# Mutations in an antibody Fv against a Xanthomonadaceae hydrolase

The target was ADP-ribosyl-(dinitrogen reductase) hydrolase from Xanthomonadaceae.

Target sequence: MAQIIISKEISRKLSSKHGVSEVDVHQCFANITGQLLVDLREEHKTDPRTIWFIAPTNKGRLLKVCYVPRGDFYIRTCYPPNDAEMAIYRKHGKPTDF

Starting Fv, numbered sequentially along each chain: VH: QVQLQESGPGLVAPSQSLSITCTVSGFSLTQNAINWVRQPPGKGLEWLGMINVLDMTFYNSALKSRLSISKDNSKSQVFLKMNSLHTDDTARYYCARQQGTSLGYWGQGTTVTVSS VL: DIVLTQSPASLSASVGETVTITCRASGNIENSLAWYQQKQGKSPQLLVYYATKLADGVPSRFSGSGSGTQYSLKINSLQPDDFGSYYCQHRDTSEITFGGGTKLEIK

In silico complex, binder last:
């Protein structure tokens, strides 16, 4: 089974810049209620491409999760989405609870 | 219409394995997590585990060694397997679609009786 | 490990009354709490999530409240269709825990 991989550097950045813990990231994976989307932006191009979704923590806090799938799920970032990101995810991710 | 329907064996002997199929319609397993919950006769609800859109599985820690959850997205089916049954496993078994952190839609459940 | 204790275990009330069911958590669960209704012989149905938010289609006479370790489900103007069992639910990272239930019987 694929695992969630969060480097020490990413974990510190999530905590210090976004107030997001590793537990929050794990909760978001448990709570996915919509489609996974591919980040197609040229300035953010990765190989393999970055996948993202929006999901709640168990407290109901919505977070955007970005990862690169390399057998496991390598976390790139996780933070509260802005209104534009929410609109994109509602339209294309089609979540069931927001 | 969102629907979930459980199908199981009804009667199973102790020490054998239980297999239950949850067939879903009106939504996709590529967008929705499915949870399993059981209810012994006259008793409360007990969560068994779940499978998310990425095929990640999570189990009730007390039952983890006996449980296996899998799915087939193309058939819209989720599978629960429980090994080493004993009479305390007699219950109504439900599958439910996760909504946020909660269980928004439930199947009607299927009764499994573990008896010699 | 969070334990949820519901009270009362059973309750009788008349149509038109207002009732309150409580759920006490053994530790702070930060509003990660849902309420379910299960009518006799039927599947559970989600009523409230994140402690206070009504699920779609749930009448506004149901309301959830609370914080920390103490949570409540209130049913205003009890209807004949409201009797059955009620369960609270908490979710830690992935694992769901249910309360023991409250059986609501109509007088």
């Amino acid at each position: 089974m694929a695992q969630i991989i969060i480097s020490k550097e990413i974990s510190r950045k999530l905590s210090s810049k976004h107030g997001v813990s590793e537990v929050d990231v794990h909760q978001c994976f448990a709570n996915i209620t919509g489609q996974l989307l591919v980040d197609l932006r040229e300035e953010h191009k990765t190989d393999p491409r970055t996948i993202w979704f929006i999901a709640p923590t168990n407290k109901g806090r919505l977070l955007k999760v970005c990862y690169v799938p390399r057998g496991d799920f390598y976390i790139r970032t996780c933070y509260p989405p802005n209104d534009a990101e929410m609109a994109i995810y509602r339209k294309h991710g089609k979540p069931t609870d927001f | 219409q969102v629907q979930l329907q459980e199908s199981g064996p009804g009667l199973v002997a102790p020490s054998q394995s239980l297999s239950i199929t949850c067939t879903v319609s009106g939504f996709s397993l590529t967008q929705n997590a499915i949870n399993w919950v059981r209810q012994p006769p006259g008793k409360g609800l007990e969560w068994l585990g779940m499978i998310n859109v990425l095929d990640m599985t999570f189990y009730n820690s007390a039952l983890k060694s006996r449980l296996s959850i899998s799915k087939d997205n193309s058939k819209s089916q989720v599978f629960l397997k429980m090994n080493s049954l004993h009479t305390d496993d007699t219950a109504r078994y439900y599958c439910a679609r996760q909504q946020g952190t909660s269980l928004g839609y439930w199947g009607q459940g299927t009764t499994v009786t573990v008896s010699s | 490990d969070i334990v949820l204790t519901q009270s009362p275990a059973s309750l009788s009330a008349s149509v038109g009354e207002t009732v309150t069911i409580t759920c006490r958590a053994s530790g702070n669960i930060e509003n990660s709490l849902a309420w379910y209704q299960q009518k006799q012989g039927k599947s559970p149905q989600l009523l409230v999530y994140y402690a206070t938010k009504l699920a779609d289609g749930v009448p506004s006479r149901f309301s959830g409240s609370g914080s920390g370790t103490q949570y409540s489900l209130k049913i205003n103007s009890l209807q004949p269709d409201d009797f059955g069992s009620y369960y609270c639910q908490h979710r830690d990272t992935s694992e769901i825990t249910f309360g023991g239930g409250t059986k609501l019987e109509i007088k």

All structures and changes in binding described here were predicted, not measured.

1. Heavy-chain Asn52Tyr gave, by the model's reckoning, a far weaker binder than the starting sequence. The asparagine had hydrogen-bonded to the backbone of target Phe29. Tyrosine instead lay against target Phe29 and Ala30, which lost their respective contacts with heavy-chain Met56 and Phe58. The ring probably crowded its neighbours as well as costing the hydrogen bond.

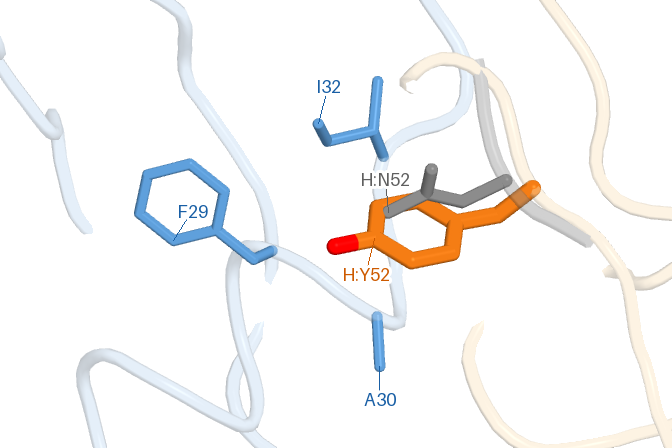
Heavy-chain Asn52Tyr, with the old side chain in gray, the new one in orange, and target Phe29, Ala30 and Ile32 in blue. These views use one predicted model apiece and draw its polar contacts as dashes; the discussion ignores those that don't recur across predictions.

2. With light-chain Asp92Gly, the predicted grip was no tighter or looser than before. This position bonded to target Asn58 through its backbone, which glycine could do too. Neighbouring light-chain Thr93 lost its own backbone bond to that asparagine at no evident cost.

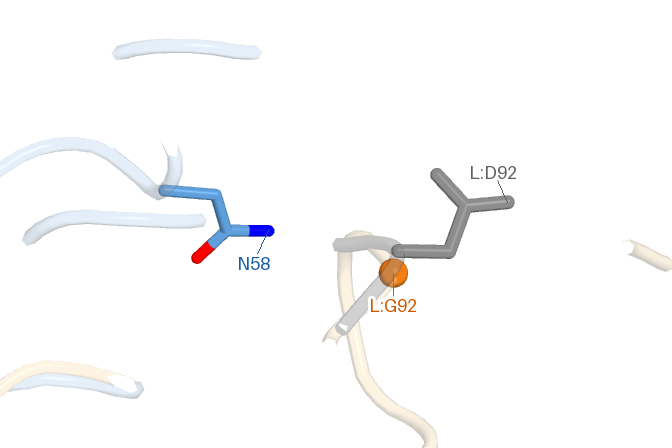
Light-chain Asp92Gly beside target Asn58.

3. Light-chain Ser32His seemed to hurt modelled binding badly. The serine had sat against target Asn58 and hydrogen-bonded to its backbone. The variant could not be placed reliably on the target, so its contacts were unknown, although an imidazole may simply have been too large for the space.

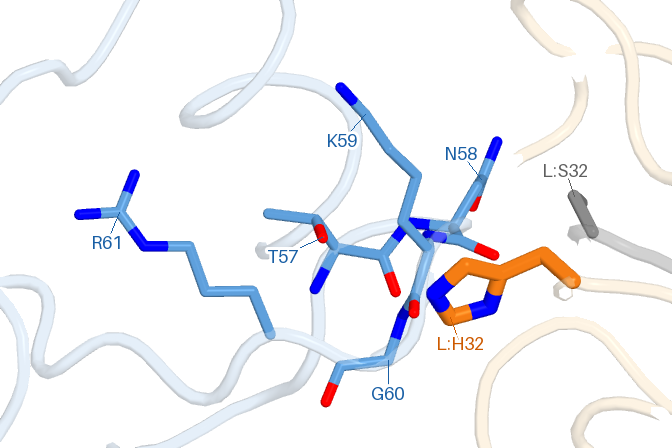
Light-chain Ser32His, overlaid on the parent's pose, with target Thr57 through Arg61.

4. For light-chain Tyr50Gln, the prediction was weaker binding. The tyrosine had covered target Lys59 and Gly60, whereas glutamine only grazed them, and light-chain Ser32 also stopped packing against target Asn58. A broad ring apparently suited this target loop better than a flexible amide did.

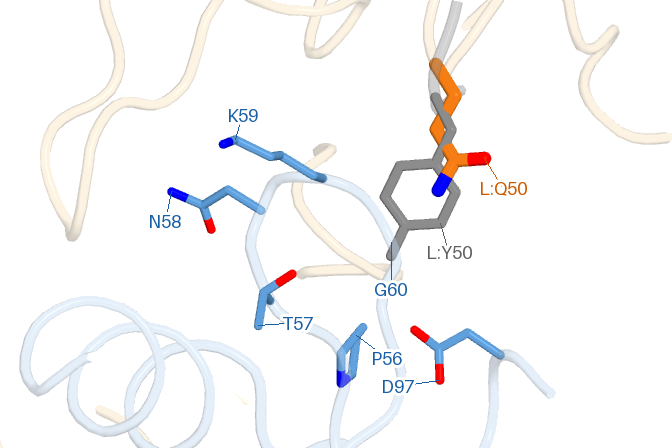
Light-chain Tyr50Gln with target Pro56 through Gly60 and Asp97.

5. The light-chain Glu30Asp/Ser32Asn/Arg91Lys variant was computed to bind about as well as the parent sequence. Asp30 kept the salt bridge to target Lys59, Asn32 touched target Asn58 without bonding to its backbone, and Lys91 exchanged packing on that residue for a hydrogen bond to target Asn31. Heavy-chain Gln31 lost its bond to target Gly93, and light-chain Tyr50 its contact with target Lys59. Gains and losses may have cancelled, and the starting sequence remained the parent.

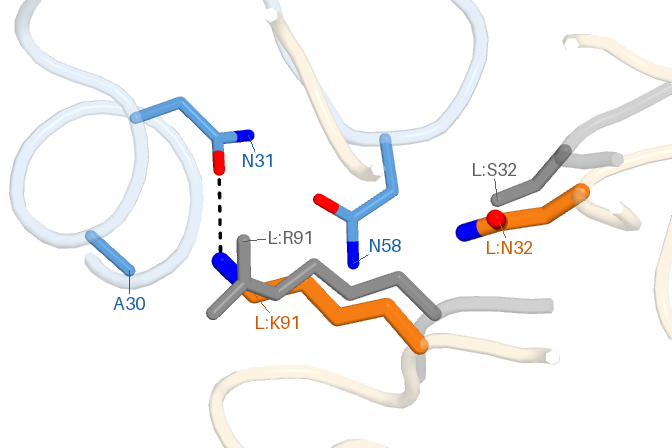
Light-chain Ser32Asn/Arg91Lys with target Ala30, Asn31 and Asn58.

6. Heavy-chain Phe58Trp tightened the predicted grip and was carried into the parent sequence. Both rings rested on target Ala30, and the only other change was that heavy-chain Leu54 lost touch with target Ile32. The larger indole may have covered the alanine and its helix more fully, but the contacts alone did not explain the gain.

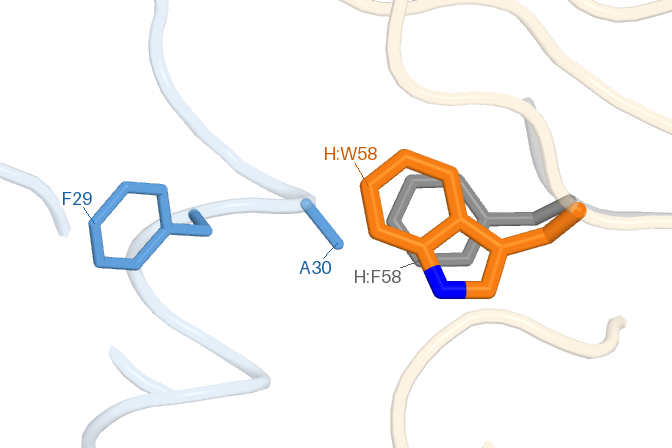
Heavy-chain Phe58Trp beside target Phe29 and Ala30.

7. Heavy-chain Val53Pro appeared to help binding in the model, and it too was kept. Proline met target Ile32 just as valine had, and the differences lay around it. Heavy-chain Leu54 regained target Ile32, heavy-chain Gln31 hydrogen-bonded to target Gln35, and heavy-chain Arg97 reached target Thr96. Because proline restricts the backbone, it plausibly held CDR-H2 in a shape that seated the other loops better.

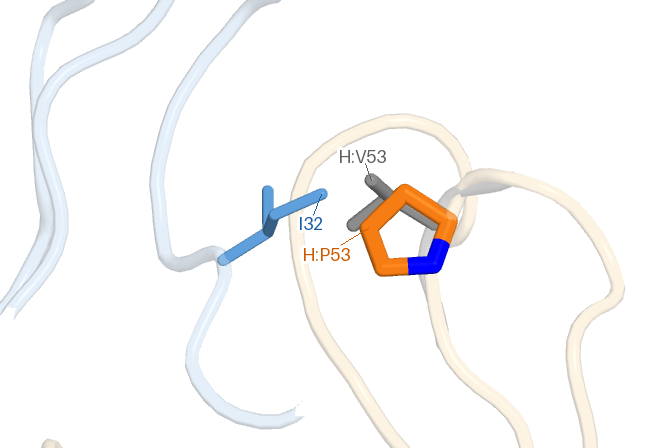
Heavy-chain Val53Pro next to target Ile32.

8. On heavy-chain Leu54Tyr, the computed verdict was far worse binding. Leucine had fitted into a hydrophobic patch formed by target Phe29, Ile32, Leu36 and Phe73. Tyrosine kept the aliphatic partners but lost the phenylalanines, and it bonded to the backbone of target Gly34. Heavy-chain Gln31 meanwhile lost its hydrogen bonds to target Gly34 and Gln35, and heavy-chain Arg97 left target Thr96. The long, polar-tipped ring probably could not settle where leucine had.

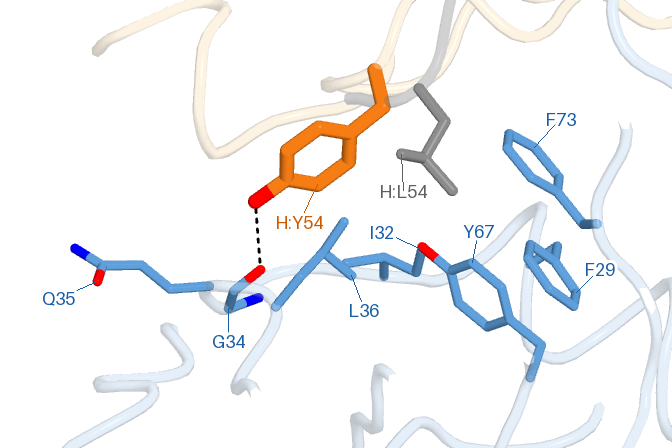
Heavy-chain Leu54Tyr among target residues including Phe29, Ile32, Gly34, Leu36 and Phe73.

9. Light-chain Asp92Glu made as good a binder as the parent sequence, as the model judged it. The backbone bond to target Asn58 persisted, and light-chain Thr93 picked up contacts with target His26 and Gln27 without clear benefit. Together with the glycine variant, this suggested that the side chain at light-chain position 92 mattered little.

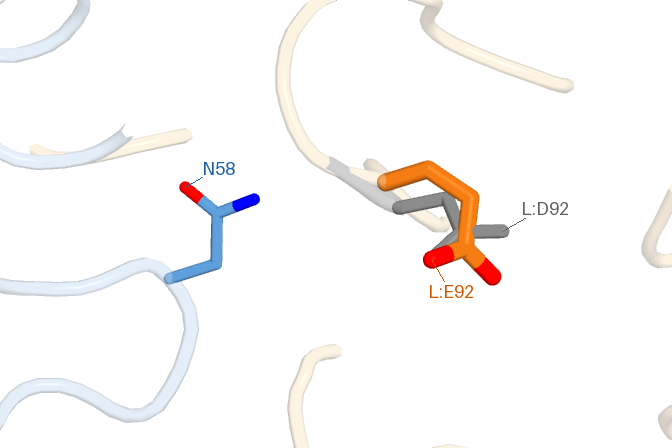
Light-chain Asp92Glu beside target Asn58.

10. The light-chain Glu30Gln variant's modelled hold on the target was essentially unchanged. Glutamine still lay along target Lys59, with a neutral hydrogen bond replacing the salt bridge. Surface ion pairs often yield little because water competes for both charges, which may have been the case here.

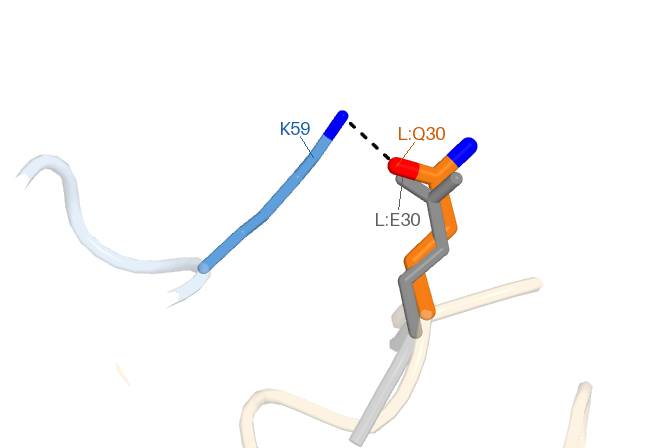
Light-chain Glu30Gln next to target Lys59.

11. Heavy-chain Met56Gln seemed to do nothing to predicted binding. Methionine had touched target Ile4, Phe29 and Phe73, of which glutamine retained only Phe73, while heavy-chain Thr30 gained a hydrogen bond to target Gln35. Either that bond compensated or the lost packing had been worth little.

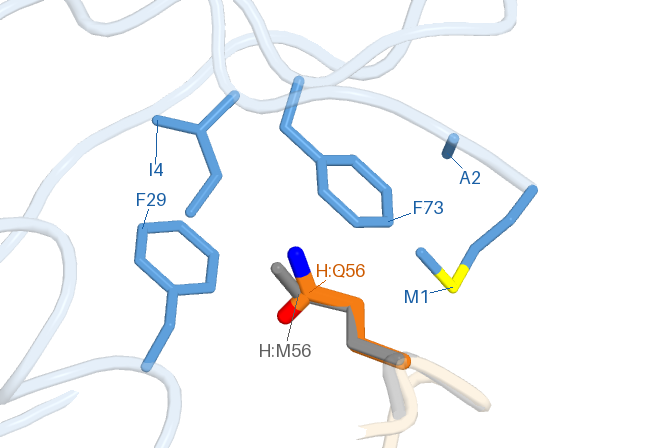
Heavy-chain Met56Gln with target Met1, Ala2, Ile4, Phe29 and Phe73.

12. For light-chain Glu30Asp, now on its own, the model's call was no real difference. Although shorter by a methylene, aspartate preserved both the packing and the salt bridge with target Lys59, presumably because the flexible lysine could adjust. The parent sequence still carried only heavy-chain Val53Pro/Phe58Trp.

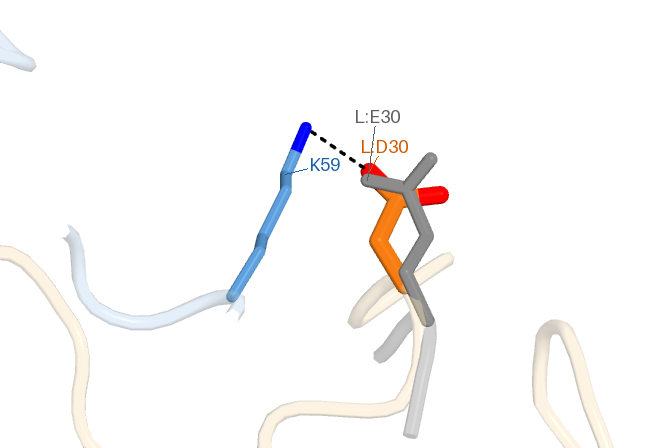
Light-chain Glu30Asp next to target Lys59.

13. Heavy-chain Gly100Arg/Thr101Ser with light-chain Tyr50Phe gave a binder predicted to match the parent sequence. In the heavy chain, Arg100 kept its backbone bond to target Asp97, adding packing and a bond to that residue's backbone, while Ser101 still touched target Asn58. Light-chain Phe50 covered target Lys59 and Gly60, so those contacts did not need the hydroxyl. Elsewhere, light-chain Thr93 reached target His26, but heavy-chain Arg97 left target Thr96 and light-chain Ser32 lost its bond to target Asn58. These shifts may have offset one another, and the mutations were not kept.

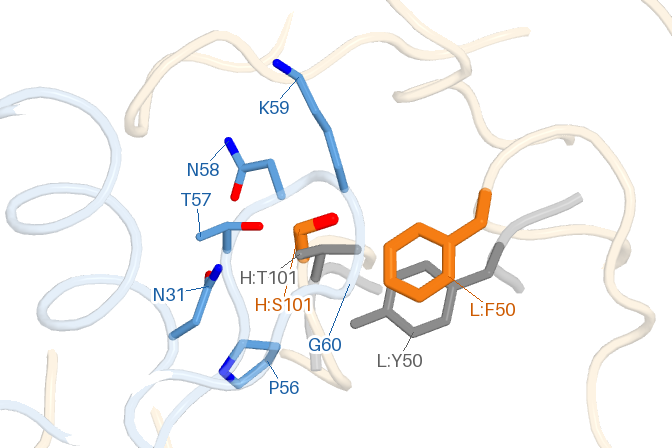
Light-chain Tyr50Phe and heavy-chain Thr101Ser with target Asn31 and Pro56 through Gly60.

14. With heavy-chain Gly100Tyr and light-chain Glu30Gly/Arg91Lys, the computed grip was tighter, and all three mutations entered the parent sequence. Heavy-chain Tyr100 retained glycine's backbone bond to target Asp97, bonded to that residue's backbone as well, and lay against target Pro56 and Asp97. Light-chain Lys91 hydrogen-bonded to target Asn31 and, through its backbone, to target Asn58, which the arginine had merely touched in this parent. Light-chain Gly30 gave up target Lys59, salt bridge included, but light-chain Asn31 took over the packing and bonded to the lysine's backbone. The hydrogen bond to target Gln35 passed from heavy-chain Gln31 to Thr30, and light-chain Ser32 lost its bond to target Asn58. The new aromatic surface was a plausible contributor, but no variant isolated any of these mutations.

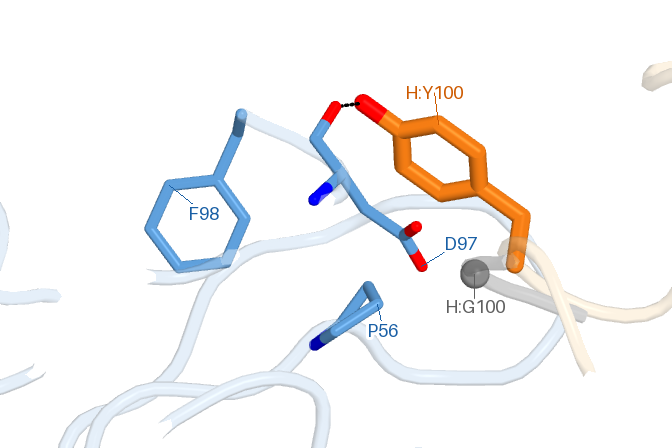
Heavy-chain Gly100Tyr with target Pro56, Asp97 and Phe98.

15. Heavy-chain Leu54Ile/Arg97Ile with light-chain Tyr50Val appeared to hurt predicted binding. In the heavy chain, Ile54 kept all of leucine's hydrophobic partners and Trp58 gained target Phe29, but Ile97 no longer reached target Thr96. In the light chain, Val50 lost target Gly60 and Asn31 let go of target Lys59. The contacts pointed to the shortened side chains at positions 97 and 50, though the three effects could not be separated.

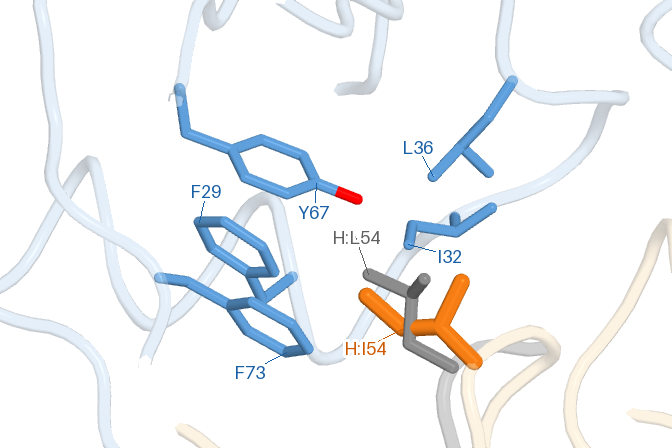
Heavy-chain Leu54Ile among target Phe29, Ile32, Leu36, Tyr67 and Phe73.

16. For heavy-chain Asn52Tyr, repeated on the current parent sequence, the prediction was again far weaker binding. Tyrosine once more traded the bond to the target Phe29 backbone for packing against target Phe29 and Ala30. This time heavy-chain Thr30 and Gln31 lost their respective bonds to target Gln35 and Gly34, and heavy-chain Met50 left target Ala30. A large loss in both backgrounds suggested that the ring itself fitted poorly here.

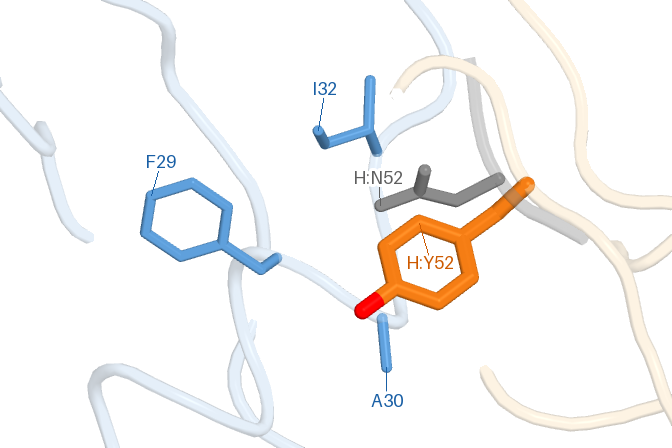
Heavy-chain Asn52Tyr with target Phe29, Ala30 and Ile32.

The best design overall was variant 14, carrying heavy-chain Val53Pro/Phe58Trp/Gly100Tyr and light-chain Glu30Gly/Arg91Lys. It was predicted to bind far better than the starting Fv, and its interface was modelled with confidence.

Final sequence: VH: QVQLQESGPGLVAPSQSLSITCTVSGFSLTQNAINWVRQPPGKGLEWLGMINPLDMTWYNSALKSRLSISKDNSKSQVFLKMNSLHTDDTARYYCARQQYTSLGYWGQGTTVTVSS VL: DIVLTQSPASLSASVGETVTITCRASGNIGNSLAWYQQKQGKSPQLLVYYATKLADGVPSRFSGSGSGTQYSLKINSLQPDDFGSYYCQHKDTSEITFGGGTKLEIK

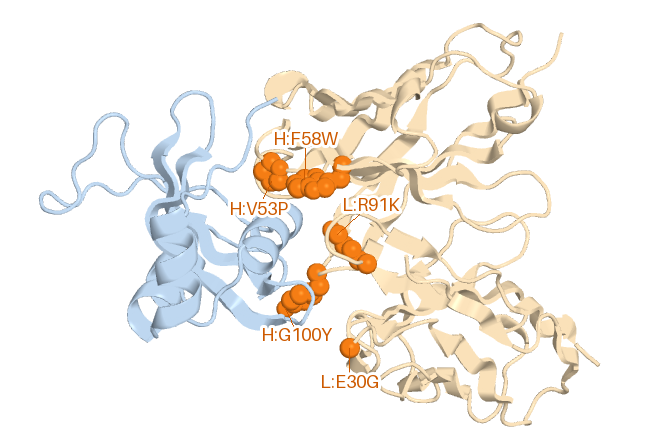
The whole final complex, with the target in pale blue, the binder in pale orange, and side chains that differ from the start as orange spheres.

Against this target, the predictions favored a closely fitted heavy-chain CDR-H2. That meant a small hydrogen-bonding Asn52 at the backbone of target Phe29, a rigid Pro53 on target Ile32, an aliphatic Leu54 in the hydrophobic patch, and a broad Trp58 over target Ala30. On either side, heavy-chain Gln31 paired backbone to backbone with target Gly34 and heavy-chain Gln98 bonded to target Ala30 and Asn31, although neither was varied.

Around target Pro56 through Gly60, they favored an aromatic ring at light-chain position 50, a compact residue at light-chain position 32, and CDR-L3 backbone bonds to target Asn58. Heavy-chain Tyr100 and light-chain Gly30 and Lys91 were favored as a set. Acidic side chains at light-chain positions 30 and 92 looked dispensable, and heavy-chain position 56 tolerated glutamine.

The changes to avoid, on these predictions, were tyrosine at heavy-chain position 52 or 54, histidine at light-chain position 32, and loss of the ring at light-chain position 50.